Student: The target is the DUF3558 domain-containing protein from Goodfellowiella coeruleoviolacea.

Target sequence: MATRKATDGYEVCTLLSKDELQRVVGGTFTNDPAGSGFCILQTKDPYQVVSLIVTVLDDETKAKGEQTTVGGNTAYQVVDEDGACDLHVMLTDDPKAFINTLDAGVAVISGGGDACEGARKLAEAVFAKLPNA

Starting binder: DDDDDDDDDDDDHLEAVISLRRKFDYYRKKYIKFAKEGAEEVKLDEIRSFMEELMRQFRQVPEDIKSQ

Tutor: The structures here are computed models, so every effect on binding is a prediction rather than a measurement.

Student: What happens in the first trial, with L44→M and F58→N in the binder's second helix?

Tutor: Predicted binding is about the same, so the starting binder remains the parent sequence, on which new substitutions are made. N58 gives up the phenylalanine's contacts with target T55, V56 and I99, while M44 only grazes target Q42 and Y47. The binder also shifts, bringing its V17 against target I99 and its F24 against target I40, which may compensate.

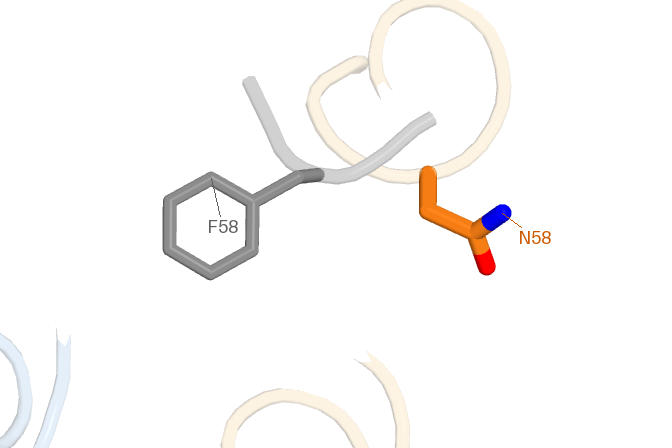
F58→N, with the old binder laid onto the new pose, the old side chain gray and the new orange; target residues, blue in other close-ups, are too distant to appear. The close-ups each come from a single predicted structure, whose polar contacts are dashed; only those that persist from model to model count as bonds in the text.

Student: What about M51→L, in the same helix?

Tutor: The design is predicted to bind far worse, and M51 stays. Methionine lies against target F38 and I40, whereas leucine reaches only F38. A salt bridge from binder K36 to target D82 also goes. Both side chains are hydrophobic, so the likely issue is shape: the longer, unbranched methionine can span this patch.

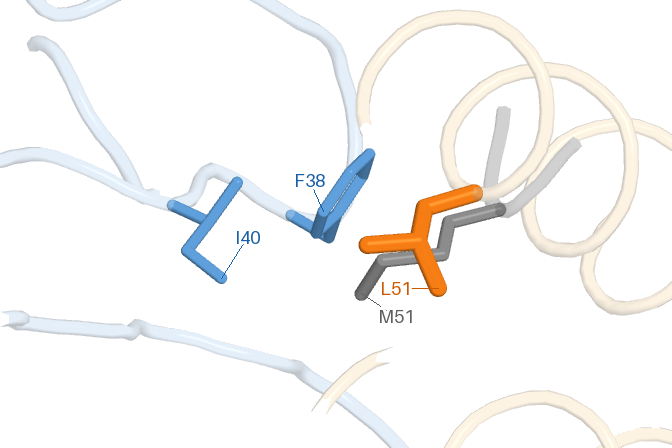
M51→L beside target F38 and I40.

Student: And M55→E, one turn along?

Tutor: Predicted binding hardly changes, and the substitution is not kept. Glutamate rests on target G37 and F38 as methionine does, presumably using the carbon portion of its side chain. Binder K36 loses its salt bridge here too, so that loss alone is unlikely to explain the previous trial.

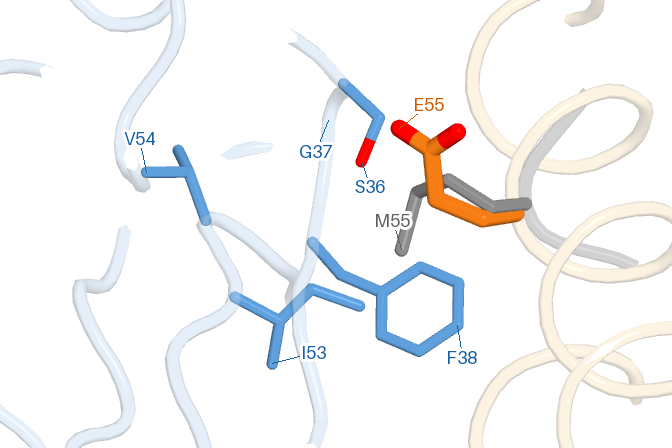
M55→E with target S36, G37, F38, I53 and V54.

Student: How do R22→Y and K29→Y fare in the first helix?

Tutor: Predicted binding is weaker, so both are dropped. Y22 trades a salt bridge with target D58 for a hydrogen bond and packing, and Y29 merely brushes target D80 and D82. Binder M51 also loses touch with target I40. Removing positive charges near acidic residues may be the cost, though neither substitution is isolated.

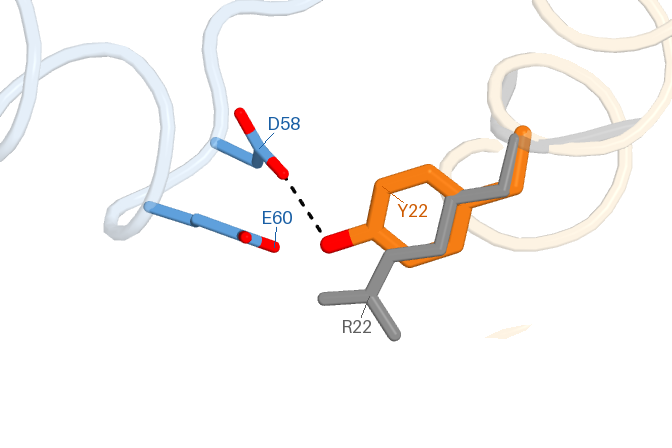
R22→Y near target D58 and E60.

Student: What does A35→V do, further along that helix?

Tutor: This design is predicted to bind better and becomes the parent sequence. Alanine offers a backbone hydrogen bond to target Y47, while valine nestles among target Q42, Y47, V49 and I109. Its extra methyl groups probably fill a largely hydrophobic space that alanine leaves open. The gain comes even though binder K36 loses its salt bridge to target D82.

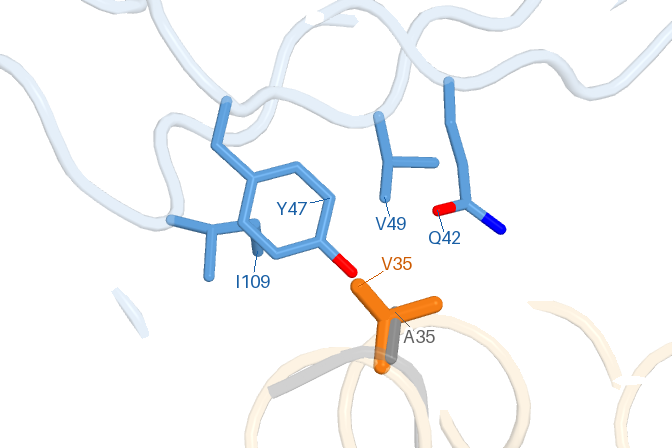
A35→V among target Q42, Y47, V49 and I109.

Student: With V35 in the binder, what comes of M55→F?

Tutor: It is predicted to bind worse, so methionine remains. The ring keeps the contacts with target G37 and F38 and adds I53, while binder R59 gains contacts with target T7 and I99. These additions don't explain the decline, although a rigid, bulky ring may fit less comfortably than a flexible chain.

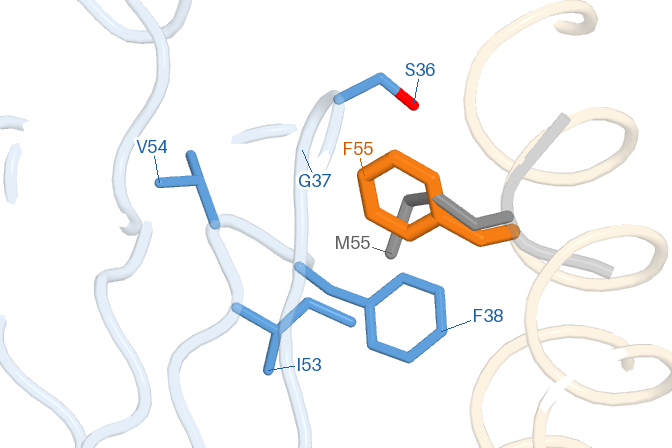
M55→F with target S36, G37, F38, I53 and V54.

Student: And I18→L in the first helix?

Tutor: There is no appreciable change in predicted binding, and the parent sequence stands. Isoleucine touches target V56 and D58, but leucine retains only D58. Binder R22 loses its salt bridge to target D58 as binder K36 regains its own to target D82. The exact branching at position 18 seems unimportant.

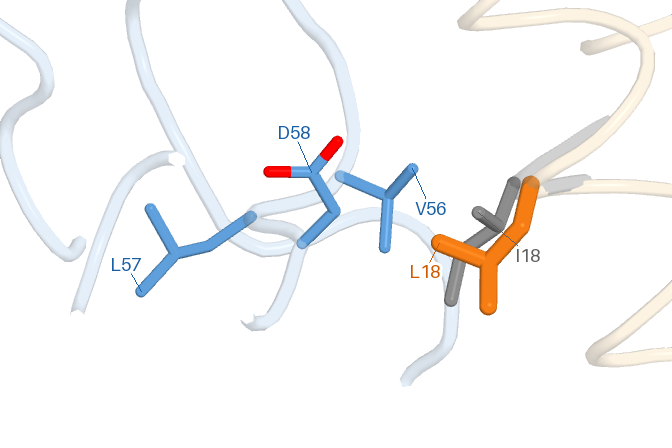
I18→L alongside target V56, L57 and D58.

Student: What about L14→K together with R21→Y?

Tutor: Predicted binding stays level, and neither is carried forward. K14 sits more firmly against target F98 than leucine does. In the parent sequence, R21 hydrogen-bonds to the backbone of target V56 and forms a salt bridge with target D103. Tyrosine loses both, but lies against target V56 and D58 and hydrogen-bonds to T61, perhaps an even exchange.

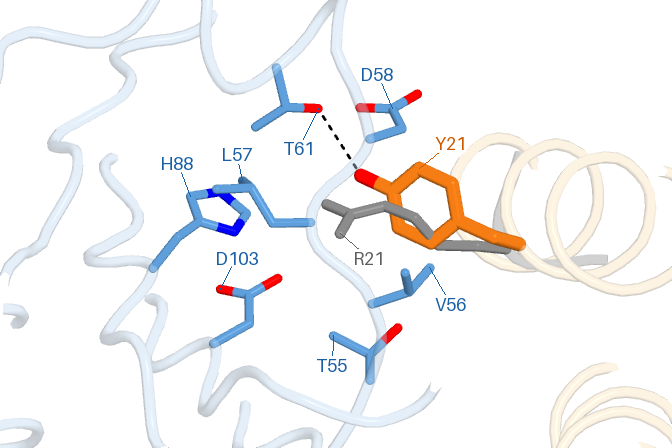
R21→Y with nearby target residues including V56, D58, T61 and D103.

Student: How does the binder respond to R22→T and I32→Q?

Tutor: Its predicted binding is far weaker, and both are discarded. T22 has no stable contact to replace the salt bridge with target D58. Q32 still meets target V49 and A107, but puts a polar amide on a nonpolar patch. That mismatch is a plausible cause, since the same salt bridge disappears harmlessly with I18→L. However, binder H13, V17 and I18 also lose contacts, and the two substitutions cannot be separated.

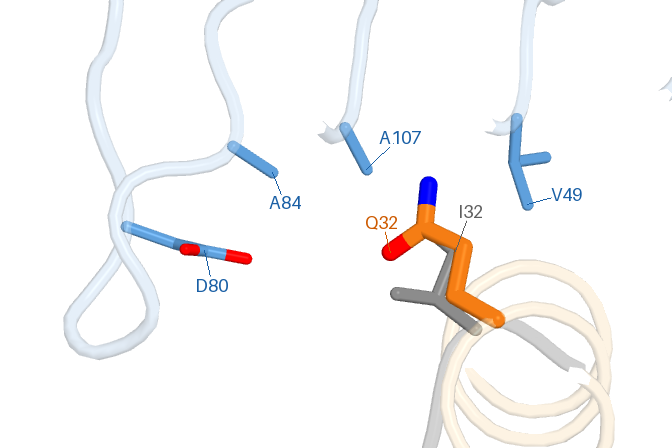
I32→Q near target V49, D80, A84 and A107.

Student: What does D10→S do in the binder's acidic N-terminal stretch?

Tutor: It leaves predicted binding essentially unchanged, so D10 stays. Aspartate has no lasting contact with the target, and serine only skims target F98. This position appears to lie at the fringe of the interface.

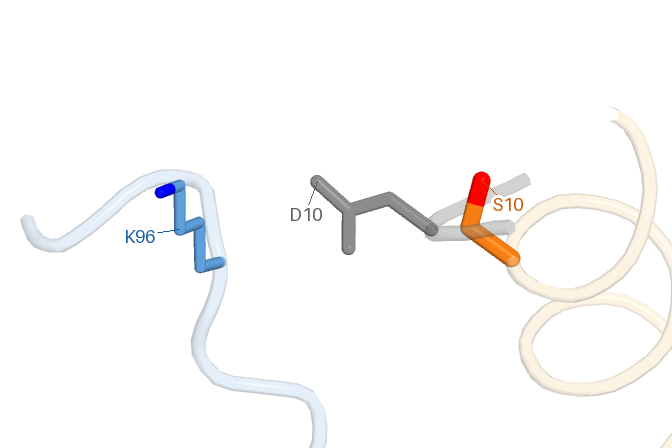
D10→S with target K96.

Student: And L44→A in the second helix?

Tutor: The design is predicted to bind worse, and leucine is retained. L44 makes only glancing contact with target Q42, and alanine makes no steady contact. So small a loss hardly explains the result. A larger side chain may help support the binder's own helices, which would fit methionine being tolerated in the first trial.

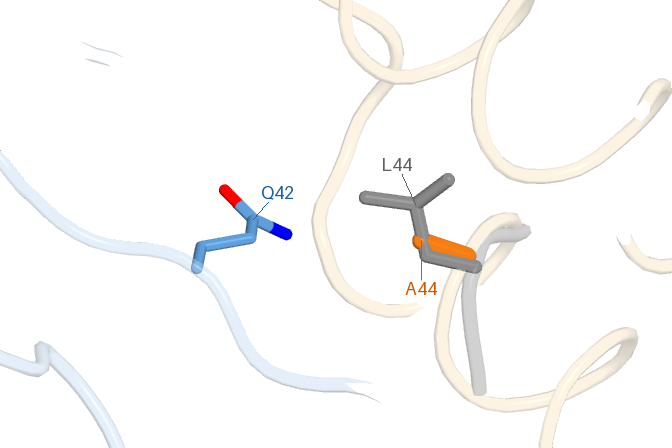
L44→A beside target Q42.

Student: What happens with F24→L in the first helix?

Tutor: Predicted binding weakens, so F24 stays. Its ring rests against target F38 and I53, both on strands, and leucine holds on to neither. Being hydrophobic is apparently not enough without the ring's reach and broad face.

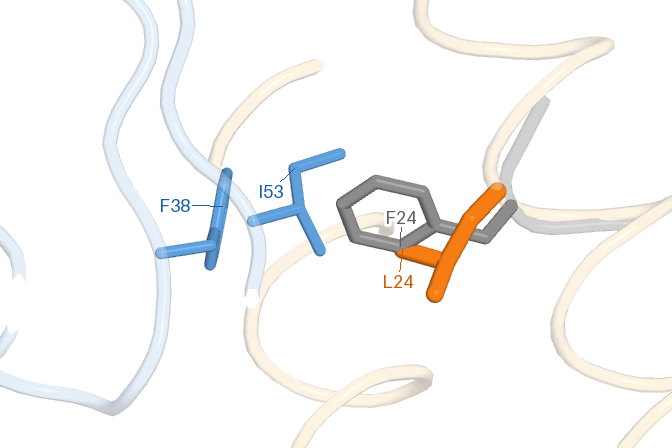
F24→L opposite target F38 and I53.

Student: And F24→G at the same position?

Tutor: This one is predicted to bind far worse than the parent sequence and is set aside. The same contacts with target F38 and I53 vanish. Glycine probably leaves a larger gap than leucine, and its flexible backbone tends to destabilize helices, either of which could account for the larger drop.

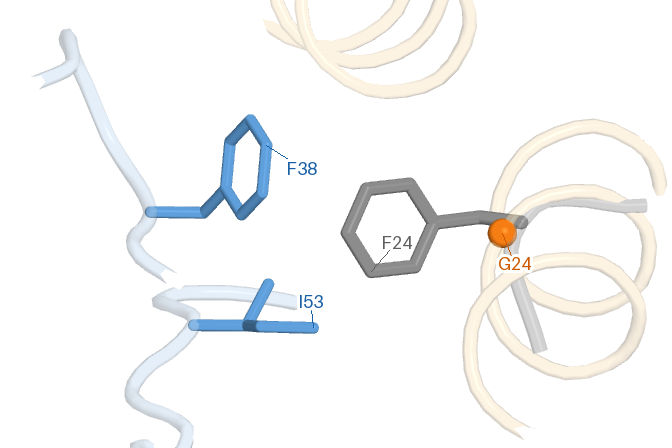
F24→G opposite target F38 and I53.

Student: What about R21→E combined with F24→Y?

Tutor: Predicted binding is much weaker, and neither is kept. Y24 preserves the ring contacts with target F38 and I53. E21 touches target T55 and V56, but places a negative charge near target D103, where arginine makes a salt bridge. Repulsion is a reasonable suspect, though burying the tyrosine hydroxyl could also be costly, and this trial cannot distinguish the two.

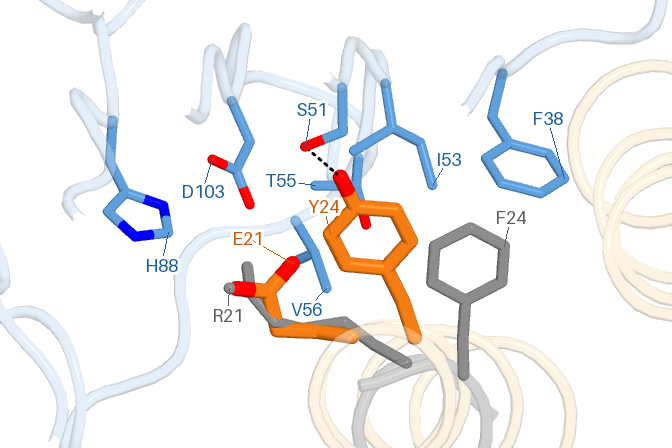
R21→E and F24→Y with target residues including F38, I53, T55, V56 and D103.

Student: How does I32→V turn out?

Tutor: The design is predicted to bind about as well as the parent sequence, which stays in place. Valine is one carbon smaller but covers the same target residues, V49 and A107. Either branched, nonpolar side chain seems to suit this patch.

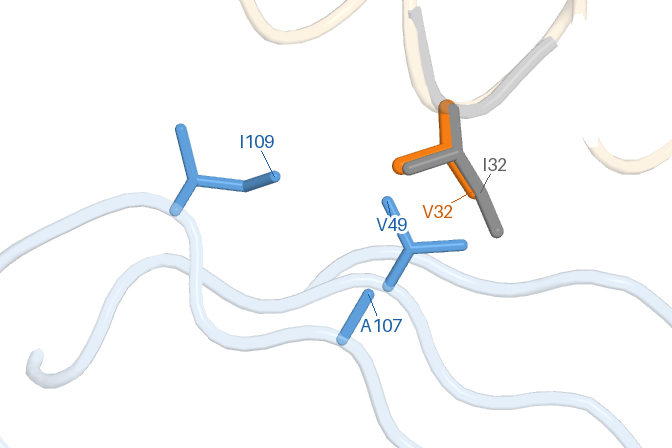
I32→V next to target V49, A107 and I109.

Student: And R21→I on its own?

Tutor: Predicted binding is comparable, and arginine remains. Isoleucine stays against target V56 but forfeits the backbone hydrogen bond there and the salt bridge to target D103. Elsewhere, binder H13, V17 and I18 lose contacts while binder R59 gains some. Taken with the tyrosine and glutamate variants, this suggests that position 21 can do without a positive charge but may not accept a negative one.

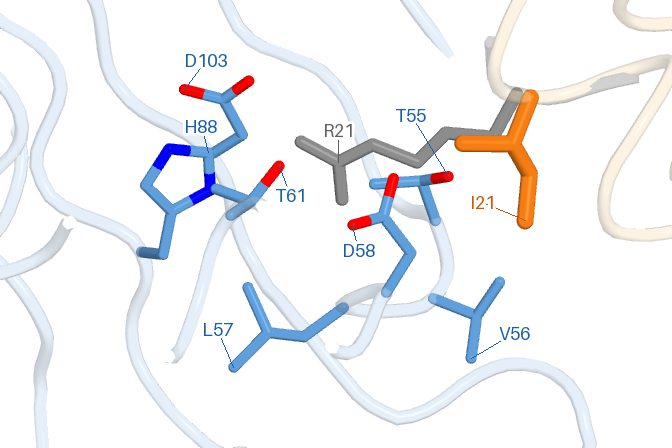
R21→I with target residues including T55, V56, T61 and D103.

Student: What do R28→K in the first helix and I65→A in the second do?

Tutor: Predicted binding is stronger, and both join V35 in the parent sequence. Like arginine, K28 lies along target I53 and forms salt bridges with target D86 and D103. A65 touches target F98, as isoleucine does. Binder R21 gains a hydrogen bond to target T61, but such similar contacts don't clearly explain the improvement, and neither substitution can take the credit alone.

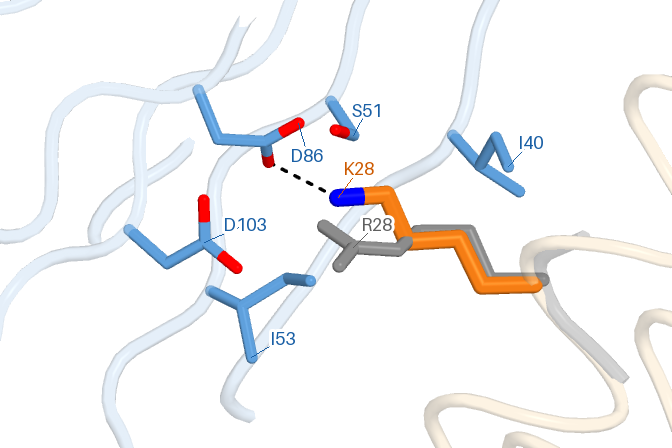
R28→K among target I40, S51, I53, D86 and D103.

Student: What about E52→Q with F58→M in the second helix?

Tutor: The pair makes little difference to predicted binding and is not adopted. Q52 keeps the contact with target F38 and adds a hydrogen bond to the backbone of target S36. M58 only brushes target T55 and I99, where phenylalanine sits against those residues and V56. The effects may cancel, or the ring may be dispensable, as the first trial also suggests.

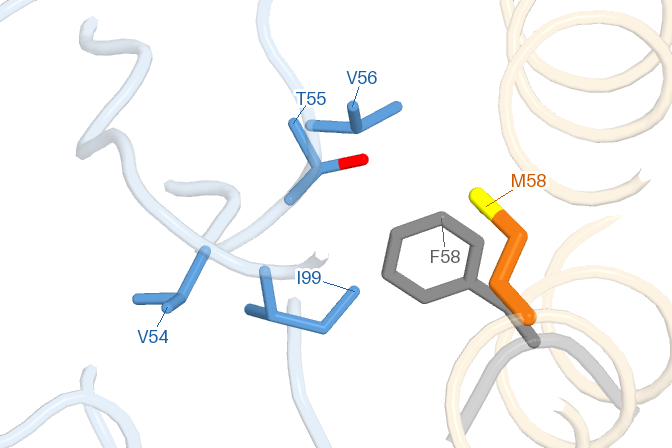
F58→M near target V54, T55, V56 and I99.

Student: And M55→F on the current parent sequence?

Tutor: Once again it is predicted to bind worse, and M55 stays. Phenylalanine adds target I53 to the contacts with G37 and F38, but binder K28 now loses I53, and binder R59 loses target G37. The ring may crowd this part of the interface, whereas flexible methionine and glutamate both fit.

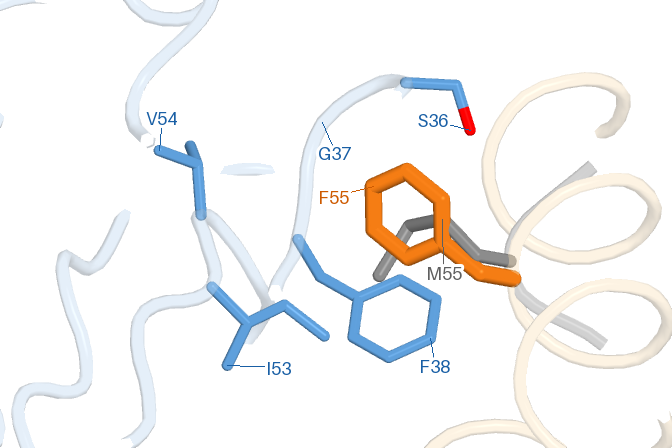
M55→F with target S36, G37, F38, I53 and V54.

Student: Which design is best overall?

Tutor: It is the one carrying R28→K, A35→V and I65→A. It is predicted to bind better than the starting binder, and its interface is modelled with confidence.

Final binder: DDDDDDDDDDDDHLEAVISLRRKFDYYKKKYIKFVKEGAEEVKLDEIRSFMEELMRQFRQVPEDAKSQ

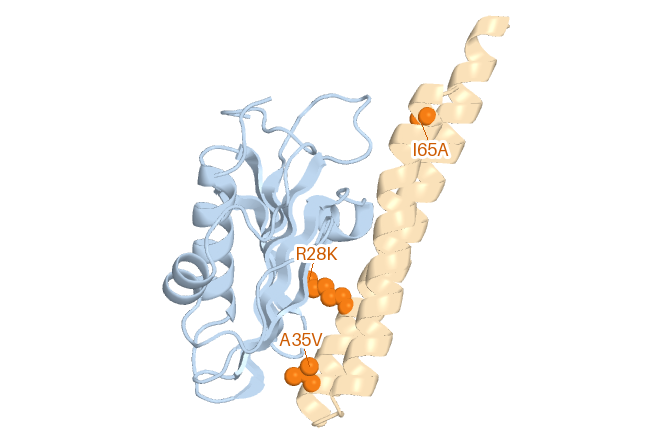
The whole final complex, with the target pale blue, the binder pale orange and the side chains that differ from the start as orange spheres.

Student: So what does this target want from a binder?

Tutor: The predictions favor well-fitted hydrophobic side chains across the target's strands. That means a phenylalanine ring at binder position 24 against target F38 and I53, methionine at 51 spanning target F38 and I40, and valine at 35 among target Q42, Y47, V49 and I109. Isoleucine or valine serves at binder position 32, a flexible chain at 55, and something larger than alanine at 44.

Beside that core, the favored design sets positive charges against acidic residues: binder K28 with target D86 and D103, binder R22 with target D58, and binder K36 with target D82. The last two bridges can be lost without weaker predicted binding, and lysine's advantage at 28 is seen only together with alanine at 65. Binder positions 10, 18, 21 and 58 allow some variation.

The predictions argue against shrinking binder F24 or L44, putting leucine at 51, or putting phenylalanine at 55. More tentatively, because the evidence comes from paired substitutions, they also disfavor an acidic residue at 21, a polar one at 32, and replacing the positive charges at both 22 and 29 with tyrosine.